# Designing a nanobody against a CRM domain

A binder for this site had to match water-exposed charges of both signs while covering the hydrophobic side chains between them. The target, a CRM domain-containing protein from an Opitutae bacterium, presented lysine, arginine and acidic residues on its helices, beside a strand rich in leucine, isoleucine and valine. All structures and binding outcomes here were computed by evaluating modelled interfaces, and none was measured.

Target sequence: MIPSTGKERRTLKSMAKVRTVDIKIGKKGLTENAIKEIKIVLERDKMIKVAFSQEKIKRAELVKTLEDSLNSTLIELVGKTATFVI

Starting nanobody: QVQLVESGGGLVQAGGSLRLSCAASGFTSDVWRMEWYRQAPGKEREGVASILAGGHGTRYADSVKGRFTISRDNAKNTVYLQMNSLKPEDTAVYYCNVFEVTEEDRLEEYWGQGTQVTVSA

Folding the sequences together gives this model.
Amino acid sequence: MIPSTGKERRTLKSMAKVRTVDIKIGKKGLTENAIKEIKIVLERDKMIKVAFSQEKIKRAELVKTLEDSLNSTLIELVGKTATFVI
Amino acid sequence: QVQLVESGGGLVQAGGSLRLSCAASGFTSDVWRMEWYRQAPGKEREGVASILAGGHGTRYADSVKGRFTISRDNAKNTVYLQMNSLKPEDTAVYYCNVFEVTEEDRLEEYWGQGTQVTVSA
């Protein structure tokens, strides 16, 4: 999905700021079960906040995978947490 | 300092084609995502197309699928929008939008000043 406006984008970022982490991705990375859980939350809430245990380079790879595999959009990145929307 | 320079806009007859360019410079970190948006008079700005840093993972608004193609040239750090089969309803100011993941692990976005596309009947 392509975010439509600057106002809409600011609203989504504000919502992301107050949302608690929905799932933590451990050393095993994006397992089939993790992806299924992420899809459920995205479809239900249209937003998910994911925490990663991986270092920067590997973390970036996983974030790109979530964007592509789930047709989602990264709207916020703070340290090892990323927020996606659909 | 980050600079986005859009070009390629203009006046074209319906059914015609245009190619928009956005040259990006001044980034200190990897470019994460590049996008095109458009805004018609009296309407909200809407997303048109996006492309991830690797050059795959393209996305399009339903209204432009099959007619528009987003691409990028990493050597020139430039994103393109090839617009074919243009319609009067494609008339808008087209904006380049670029995202960077900074060294501080923050997602930052930058906007160009826009280029006018006018499609006459």

Residues are numbered sequentially along each chain, not by an antibody scheme.

In the starting model, the binder's CDR1 placed Trp32 against target Ala60, Val63, Lys64 and Leu74, while its Arg33 paired with target Glu67. CDR3 lay across the strand and reached target Lys56, Arg59 and Arg9. The framework met the target's N-terminus. Each variant was made from the running best, initially this design, and compared with it.

## Threonine in place of Leu52

Binder Leu52, in CDR2, only grazed target Glu67. With threonine there, the nanobody was a better predicted binder and became the running best.

Thr52 hydrogen-bonded to target Asp68, and the neighbouring binder residues Ala53 and His56 settled against target Lys64 and Asp68, respectively. A small hydroxyl-bearing side chain probably suited this acidic stretch of helix better than leucine, which could offer a carboxylate no hydrogen bond.

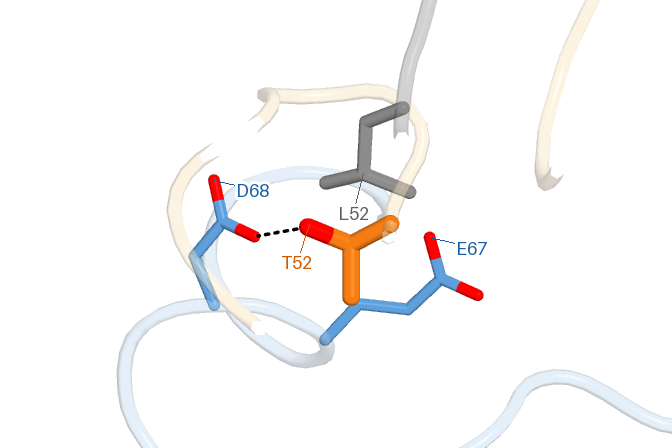
Threonine in place of binder Leu52 near target Glu67 and Asp68, with the old side chain gray, the new one orange and target residues blue. These views use one predicted model apiece and draw its polar contacts as dashes; the text goes by what most predictions agree on, which may be fewer bonds.

## Leucine, asparagine and tyrosine in place of Gly47, Gly55 and Glu103

These binder positions had only glancing contacts: framework Gly47 with target Pro3, CDR2 Gly55 with target Asp68, and CDR3 Glu103 with target Lys56. The variant came out far behind in the prediction and was dropped.

Leu47 packed against target Ile2 and made a backbone hydrogen bond with target Ser4, but Asn55 and Tyr103 found little to hold. Binder Trp32 lost its packing against target Ala60 and Glu67. The gain at the edge may have come at the centre's expense, though no single mutation could be blamed from this variant.

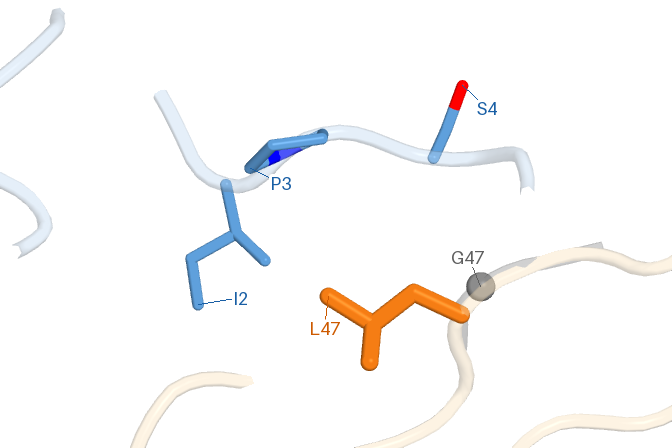
Leucine in place of binder Gly47, with target Ile2, Pro3 and Ser4.

## Asparagine in place of Gly55

Here binder Gly55, which brushed target Asp68, was changed alone. The modelled interaction got weaker, so glycine stayed.

Asn55 made no lasting contact, while the binder lost the Thr52 hydrogen bond to target Asp68 and the Ala53 packing on target Lys64. Glycine may have allowed the loop shape that positioned those neighbours. The setback was smaller than the triple mutant's, suggesting that its other mutations had added to the cost.

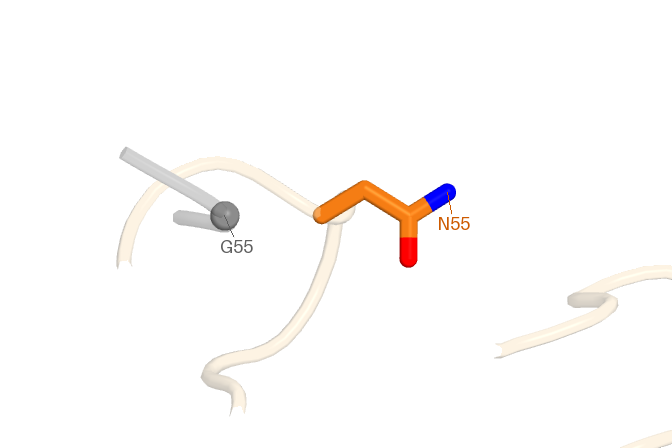
Asparagine in place of binder Gly55, with no target residue close enough to be drawn.

## Proline in place of Leu107

Binder Leu107, in CDR3, rested on target Leu74 and Ile75. Proline was predicted to be severely damaging and was not kept.

The model could no longer place the nanobody reliably. Proline shortens the hydrophobic reach, removes a backbone NH and restricts the loop, any of which could have spoiled the fit against the strand.

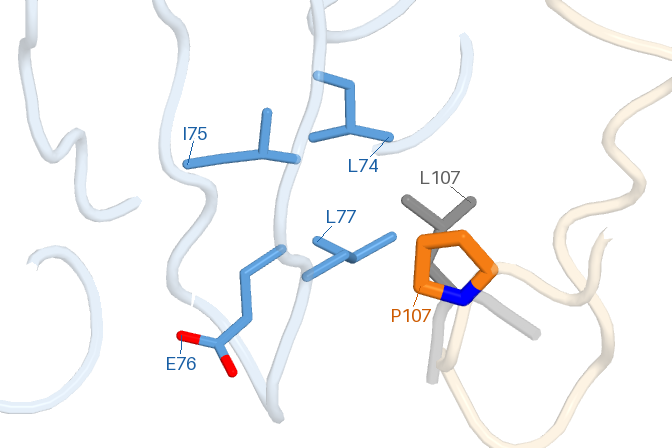
Proline in place of binder Leu107, beside target residues Leu74 to Leu77.

## Proline and glutamate in place of Asp105 and Leu107

Binder Asp105 formed salt bridges with target Lys56 and Arg59 and lay against target Leu77 and Gly79, while binder Leu107 covered target Leu74 and Ile75. Replacing both gave a much poorer predicted binder, which was set aside.

No trustworthy binding arrangement emerged. The pair removed a negative charge from a basic patch and put one by a hydrophobic patch, so either mutation could have been responsible.

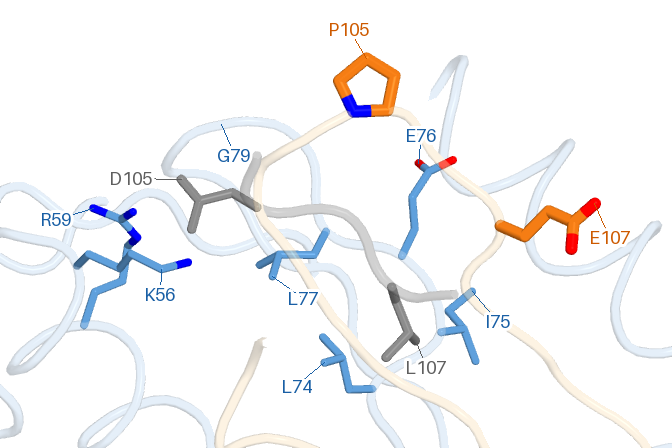
Proline and glutamate in place of binder Asp105 and Leu107, laid onto the earlier design's pose near target Lys56, Arg59, Leu74 and Ile75.

## Arginine in place of Asn97

Binder Asn97, at the base of CDR3, made only marginal contact with target Arg9. Arginine came out ahead in the prediction, and this variant became the running best.

Arg97 itself merely skimmed target Pro3 and Arg9. The binder's Arg59 gained packing on target Asn71, but its Glu35 and Tyr37 lost their polar bonds to target Arg9. These contacts did not explain the improvement.

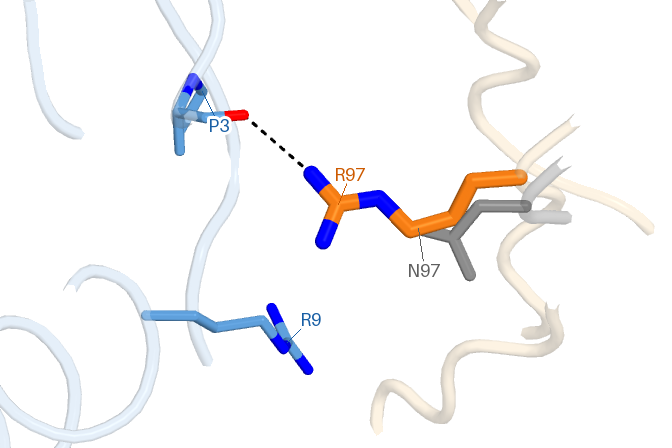
Arginine in place of binder Asn97, with target Pro3 and Arg9.

## Methionine and aspartate in place of Val101 and Glu109

In the binder's CDR3, Val101 sat against target Leu77 and Glu109 formed a salt bridge with target Arg9. The double mutant was a poorer predicted binder, leaving the running best unchanged.

Met101 still covered target Leu77, but Asp109, one methylene shorter than glutamate, lost its partner. Binder Arg59 also lost hydrogen bonds to target Ser72 and Thr73. Insufficient reach was one plausible cause, although the mutations were not separated.

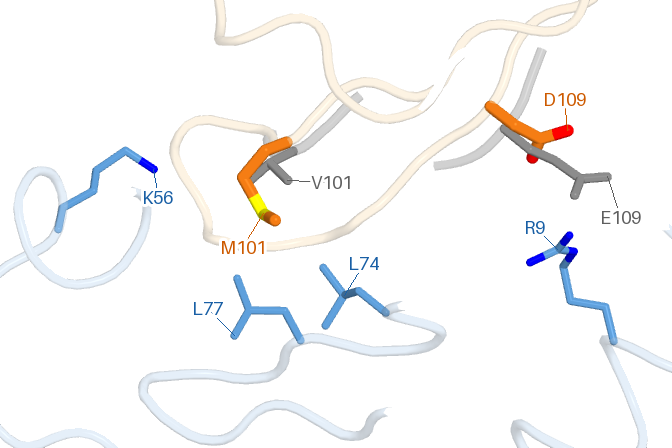
Methionine and aspartate in place of binder Val101 and Glu109, with target Arg9, Lys56, Leu74 and Leu77.

## Tyrosine, aspartate and tyrosine in place of Thr52, Ala53 and Asp105

Binder Thr52 hydrogen-bonded to target Asp68, binder Ala53 touched target Lys64, and binder Asp105 paired with target Lys56 and Arg59. Together the mutations made the modelled interaction much weaker, and none was retained.

The nanobody's placement became too uncertain for contacts to be read. Aromatic rings had replaced small polar groups in separate loops, and Asp53 added charge near an acidic stretch, so crowding and mismatched charge were both possible causes.

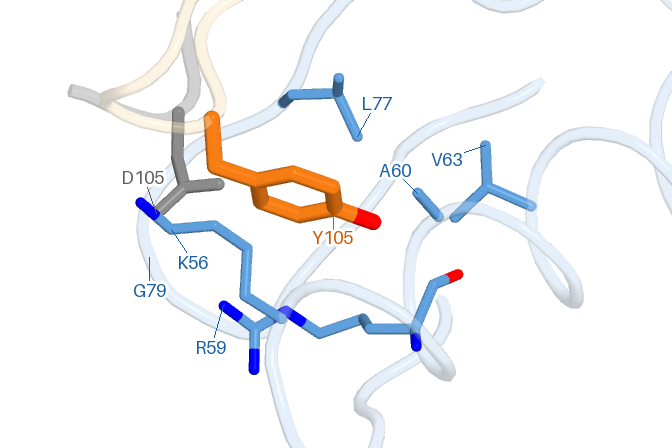
Tyrosine in place of binder Asp105, with target residues including Lys56, Arg59, Leu77 and Gly79.

## Glutamate, isoleucine and asparagine in place of Asp30, Val48 and Ser50

Binder Asp30 in CDR1 and Ser50 in CDR2 had no stable target partners, and framework Val48 just reached target Ile2. The combination was predicted to be advantageous and was carried forward as the running best.

Glu30 formed a salt bridge with target Lys64, whereas Ile48 and Asn50 only brushed target Ile2. Glutamate's extra length was the most visible explanation, but the gain could be credited only to the set.

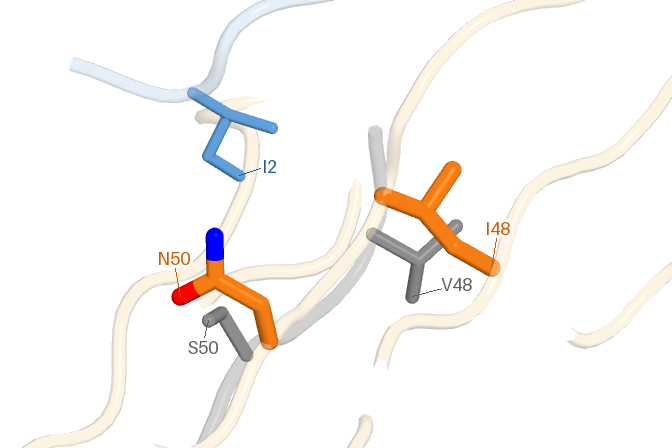
Asparagine and isoleucine in place of binder Ser50 and Val48, with target Ile2.

## Lysine and glutamine in place of Thr52 and Gly54

Binder Thr52 held its hydrogen bond to target Asp68, and binder Gly54 lightly touched target Lys64 and Asp68. This variant fell far behind in the prediction and was discarded.

Lys52 did form a salt bridge with target Asp68, and Gln54 packed against target Lys64. However, binder Trp32 lost packing on target Glu67, and binder Arg33 lost it on target Thr73. The longer side chains may have displaced CDR1 in making their own contacts.

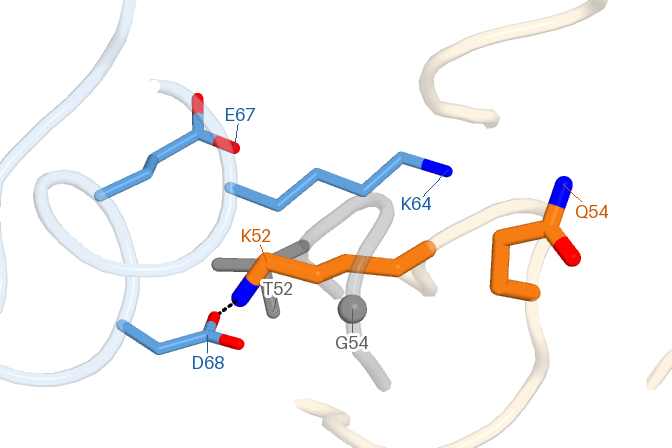
Lysine and glutamine in place of binder Thr52 and Gly54, with target Lys64, Glu67 and Asp68.

## Leucine in place of Phe99

The ring of binder Phe99, in CDR3, lay against target Arg9. Leucine was predicted to be tolerated, with no clear gain or loss, and the running best kept phenylalanine.

Leu99 made no persistent contact, and binder Glu109 lost its salt bridge to target Arg9, while binder Tyr37 regained a hydrogen bond to it. That flexible arginine seemed able to exchange partners at little cost.

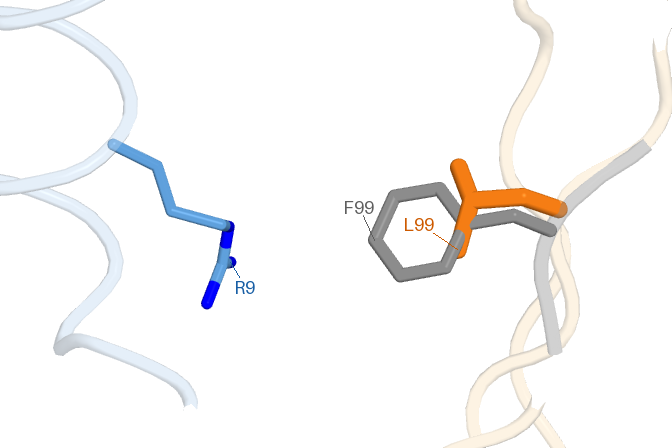
Leucine in place of binder Phe99, with target Arg9.

## Tryptophan in place of Leu107

This mutation enlarged the binder side chain covering target Leu74 and Ile75. The result was a far poorer predicted binder, so leucine remained.

Trp107 packed on target Leu74 and Leu77 instead, and binder Trp32 lost both its hydrogen bond and its packing with target Glu67. Taken with the proline result, this suggested that the position needed leucine's size and shape as well as its hydrophobicity.

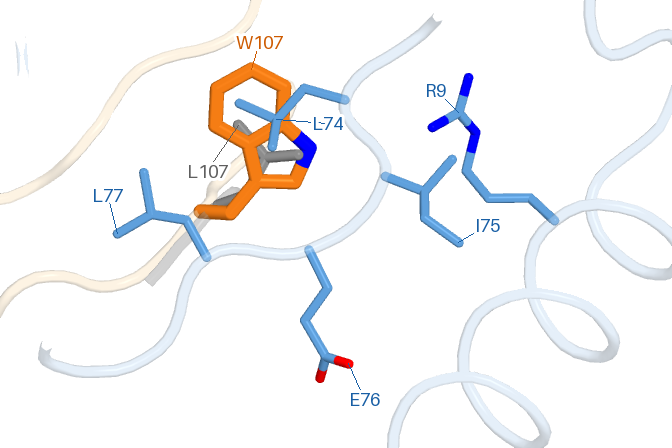
Tryptophan in place of binder Leu107, with target Arg9 and residues Leu74 to Leu77.

## Serine and proline in place of Ala53 and Arg106

Binder Ala53 leaned on target Lys64, and binder Arg106, in CDR3, on target Val78. The pair was predicted to be highly damaging and went no further.

The model found no dependable pose. A proline in the segment running along the strand was the more obvious suspect, but serine was never tested alone.

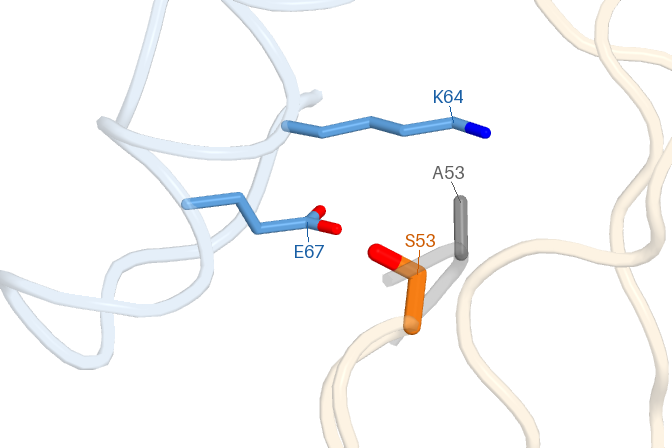
Serine in place of binder Ala53, with target Lys64 and Glu67.

## Glycine and serine in place of Phe99 and Asp105

Binder Phe99 contacted target Arg9, while binder Asp105 paired with target Lys56 and Arg59 and touched target Gly79. The modelled interaction weakened greatly, and the running best stood.

Gly99 lost touch with the target. Ser105 hydrogen-bonded to target Arg59 but could not form salt bridges, and binder Thr102 lost its backbone hydrogen bond to target Lys56. Losing the charge probably mattered, although glycine could also have loosened CDR3 in a way leucine had not.

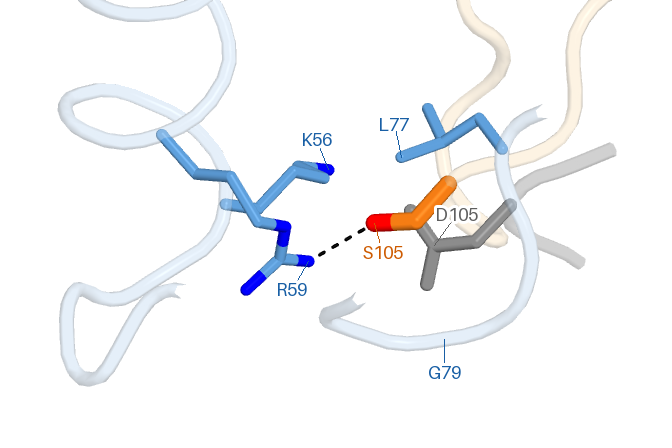
Serine in place of binder Asp105, with target Lys56, Arg59, Leu77 and Gly79.

## Serine, lysine and tryptophan in place of Thr52, Gly54 and Thr102

Binder Thr52 bonded to target Asp68, binder Gly54 skimmed target Lys64 and Asp68, and the backbone of binder Thr102 bonded to target Lys56. The variant came out far behind in the prediction and was not adopted.

Ser52 preserved its hydrogen bond, and Lys54 gained a salt bridge with target Glu61 and a hydrogen bond to target Thr65. Yet Trp102 scarcely reached target Lys56, and binder Trp32 again lost its hold on target Glu67. The new CDR2 contacts apparently could not offset those losses.

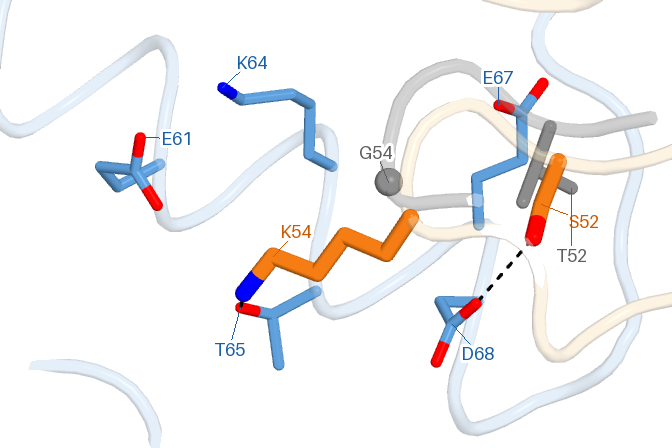
Lysine and serine in place of binder Gly54 and Thr52, with target Glu61, Lys64, Thr65, Glu67 and Asp68.

## Glycine and serine in place of Ser29 and Gly54

Binder Ser29, in CDR1, had no regular target contact, and binder Gly54 only grazed target Lys64 and Asp68. The modelled interaction got stronger, making this variant the running best.

Gly29 stayed clear of the target. Ser54 hydrogen-bonded to target Asp68, which lost its contacts with binder His56 and Gly57. A short donor may have fitted where glutamine and lysine had not, though each was tested alongside other mutations.

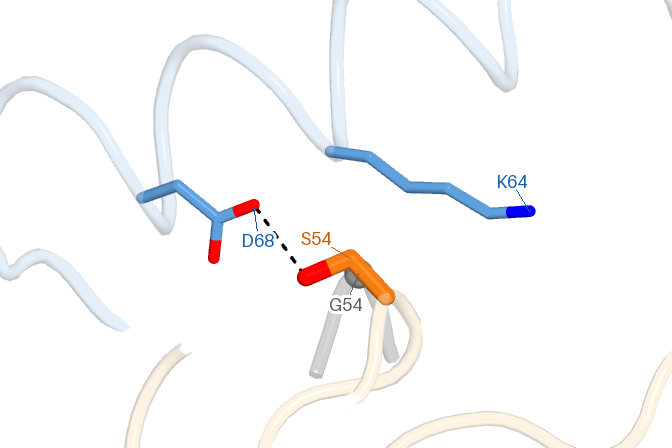
Serine in place of binder Gly54, with target Lys64 and Asp68.

## The resulting design

That variant was the best overall, a far better predicted binder than the start, with a confidently modelled interface. It carried the new residues Gly29, Glu30, Ile48, Asn50, Thr52, Ser54 and Arg97.

Final nanobody: QVQLVESGGGLVQAGGSLRLSCAASGFTGEVWRMEWYRQAPGKEREGIANITASGHGTRYADSVKGRFTISRDNAKNTVYLQMNSLKPEDTAVYYCRVFEVTEEDRLEEYWGQGTQVTVSA

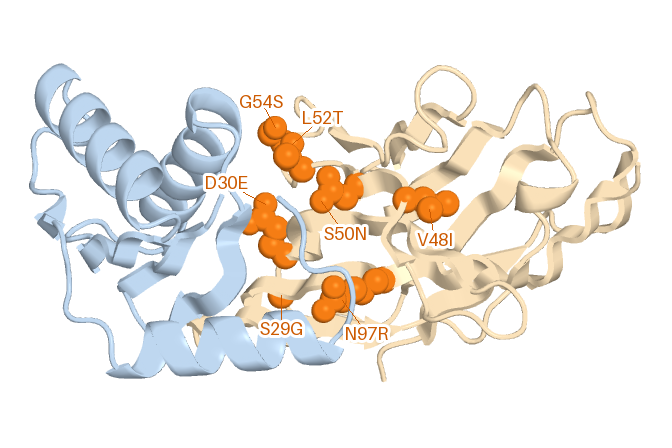
The whole final complex, with the target pale blue, the binder pale orange and side chains that differ from the start as orange spheres.

## What this target wanted from a binder

At the hydrophobic centre, the predictions favored leucine at binder position 107, against target Leu74 and Ile75, with binder Val101 covering target Leu77. Binder Trp32 was never mutated, but loss of its contact with target Glu67 repeatedly accompanied large predicted setbacks. Binder Arg33 and Arg59, also untested, supplied polar bonds along the strand and its preceding loop.

Around that centre, the best predicted designs had aspartate at binder position 105 for target Lys56 and Arg59, glutamate at 30 for target Lys64, and small hydroxyl side chains at 52 and 54 for target Asp68. Much of this evidence came from combined mutations. Glycine was preferred to asparagine at binder position 55, and arginine helped at 97 for unclear reasons. Contacts with target Arg9 appeared more interchangeable.

The predictions disfavored variants with proline at binder positions 105 to 107, tryptophan at 107, no charge at 105, or long side chains at 52 and 54. Above all, they argued against gaining peripheral contacts while disturbing the central packing.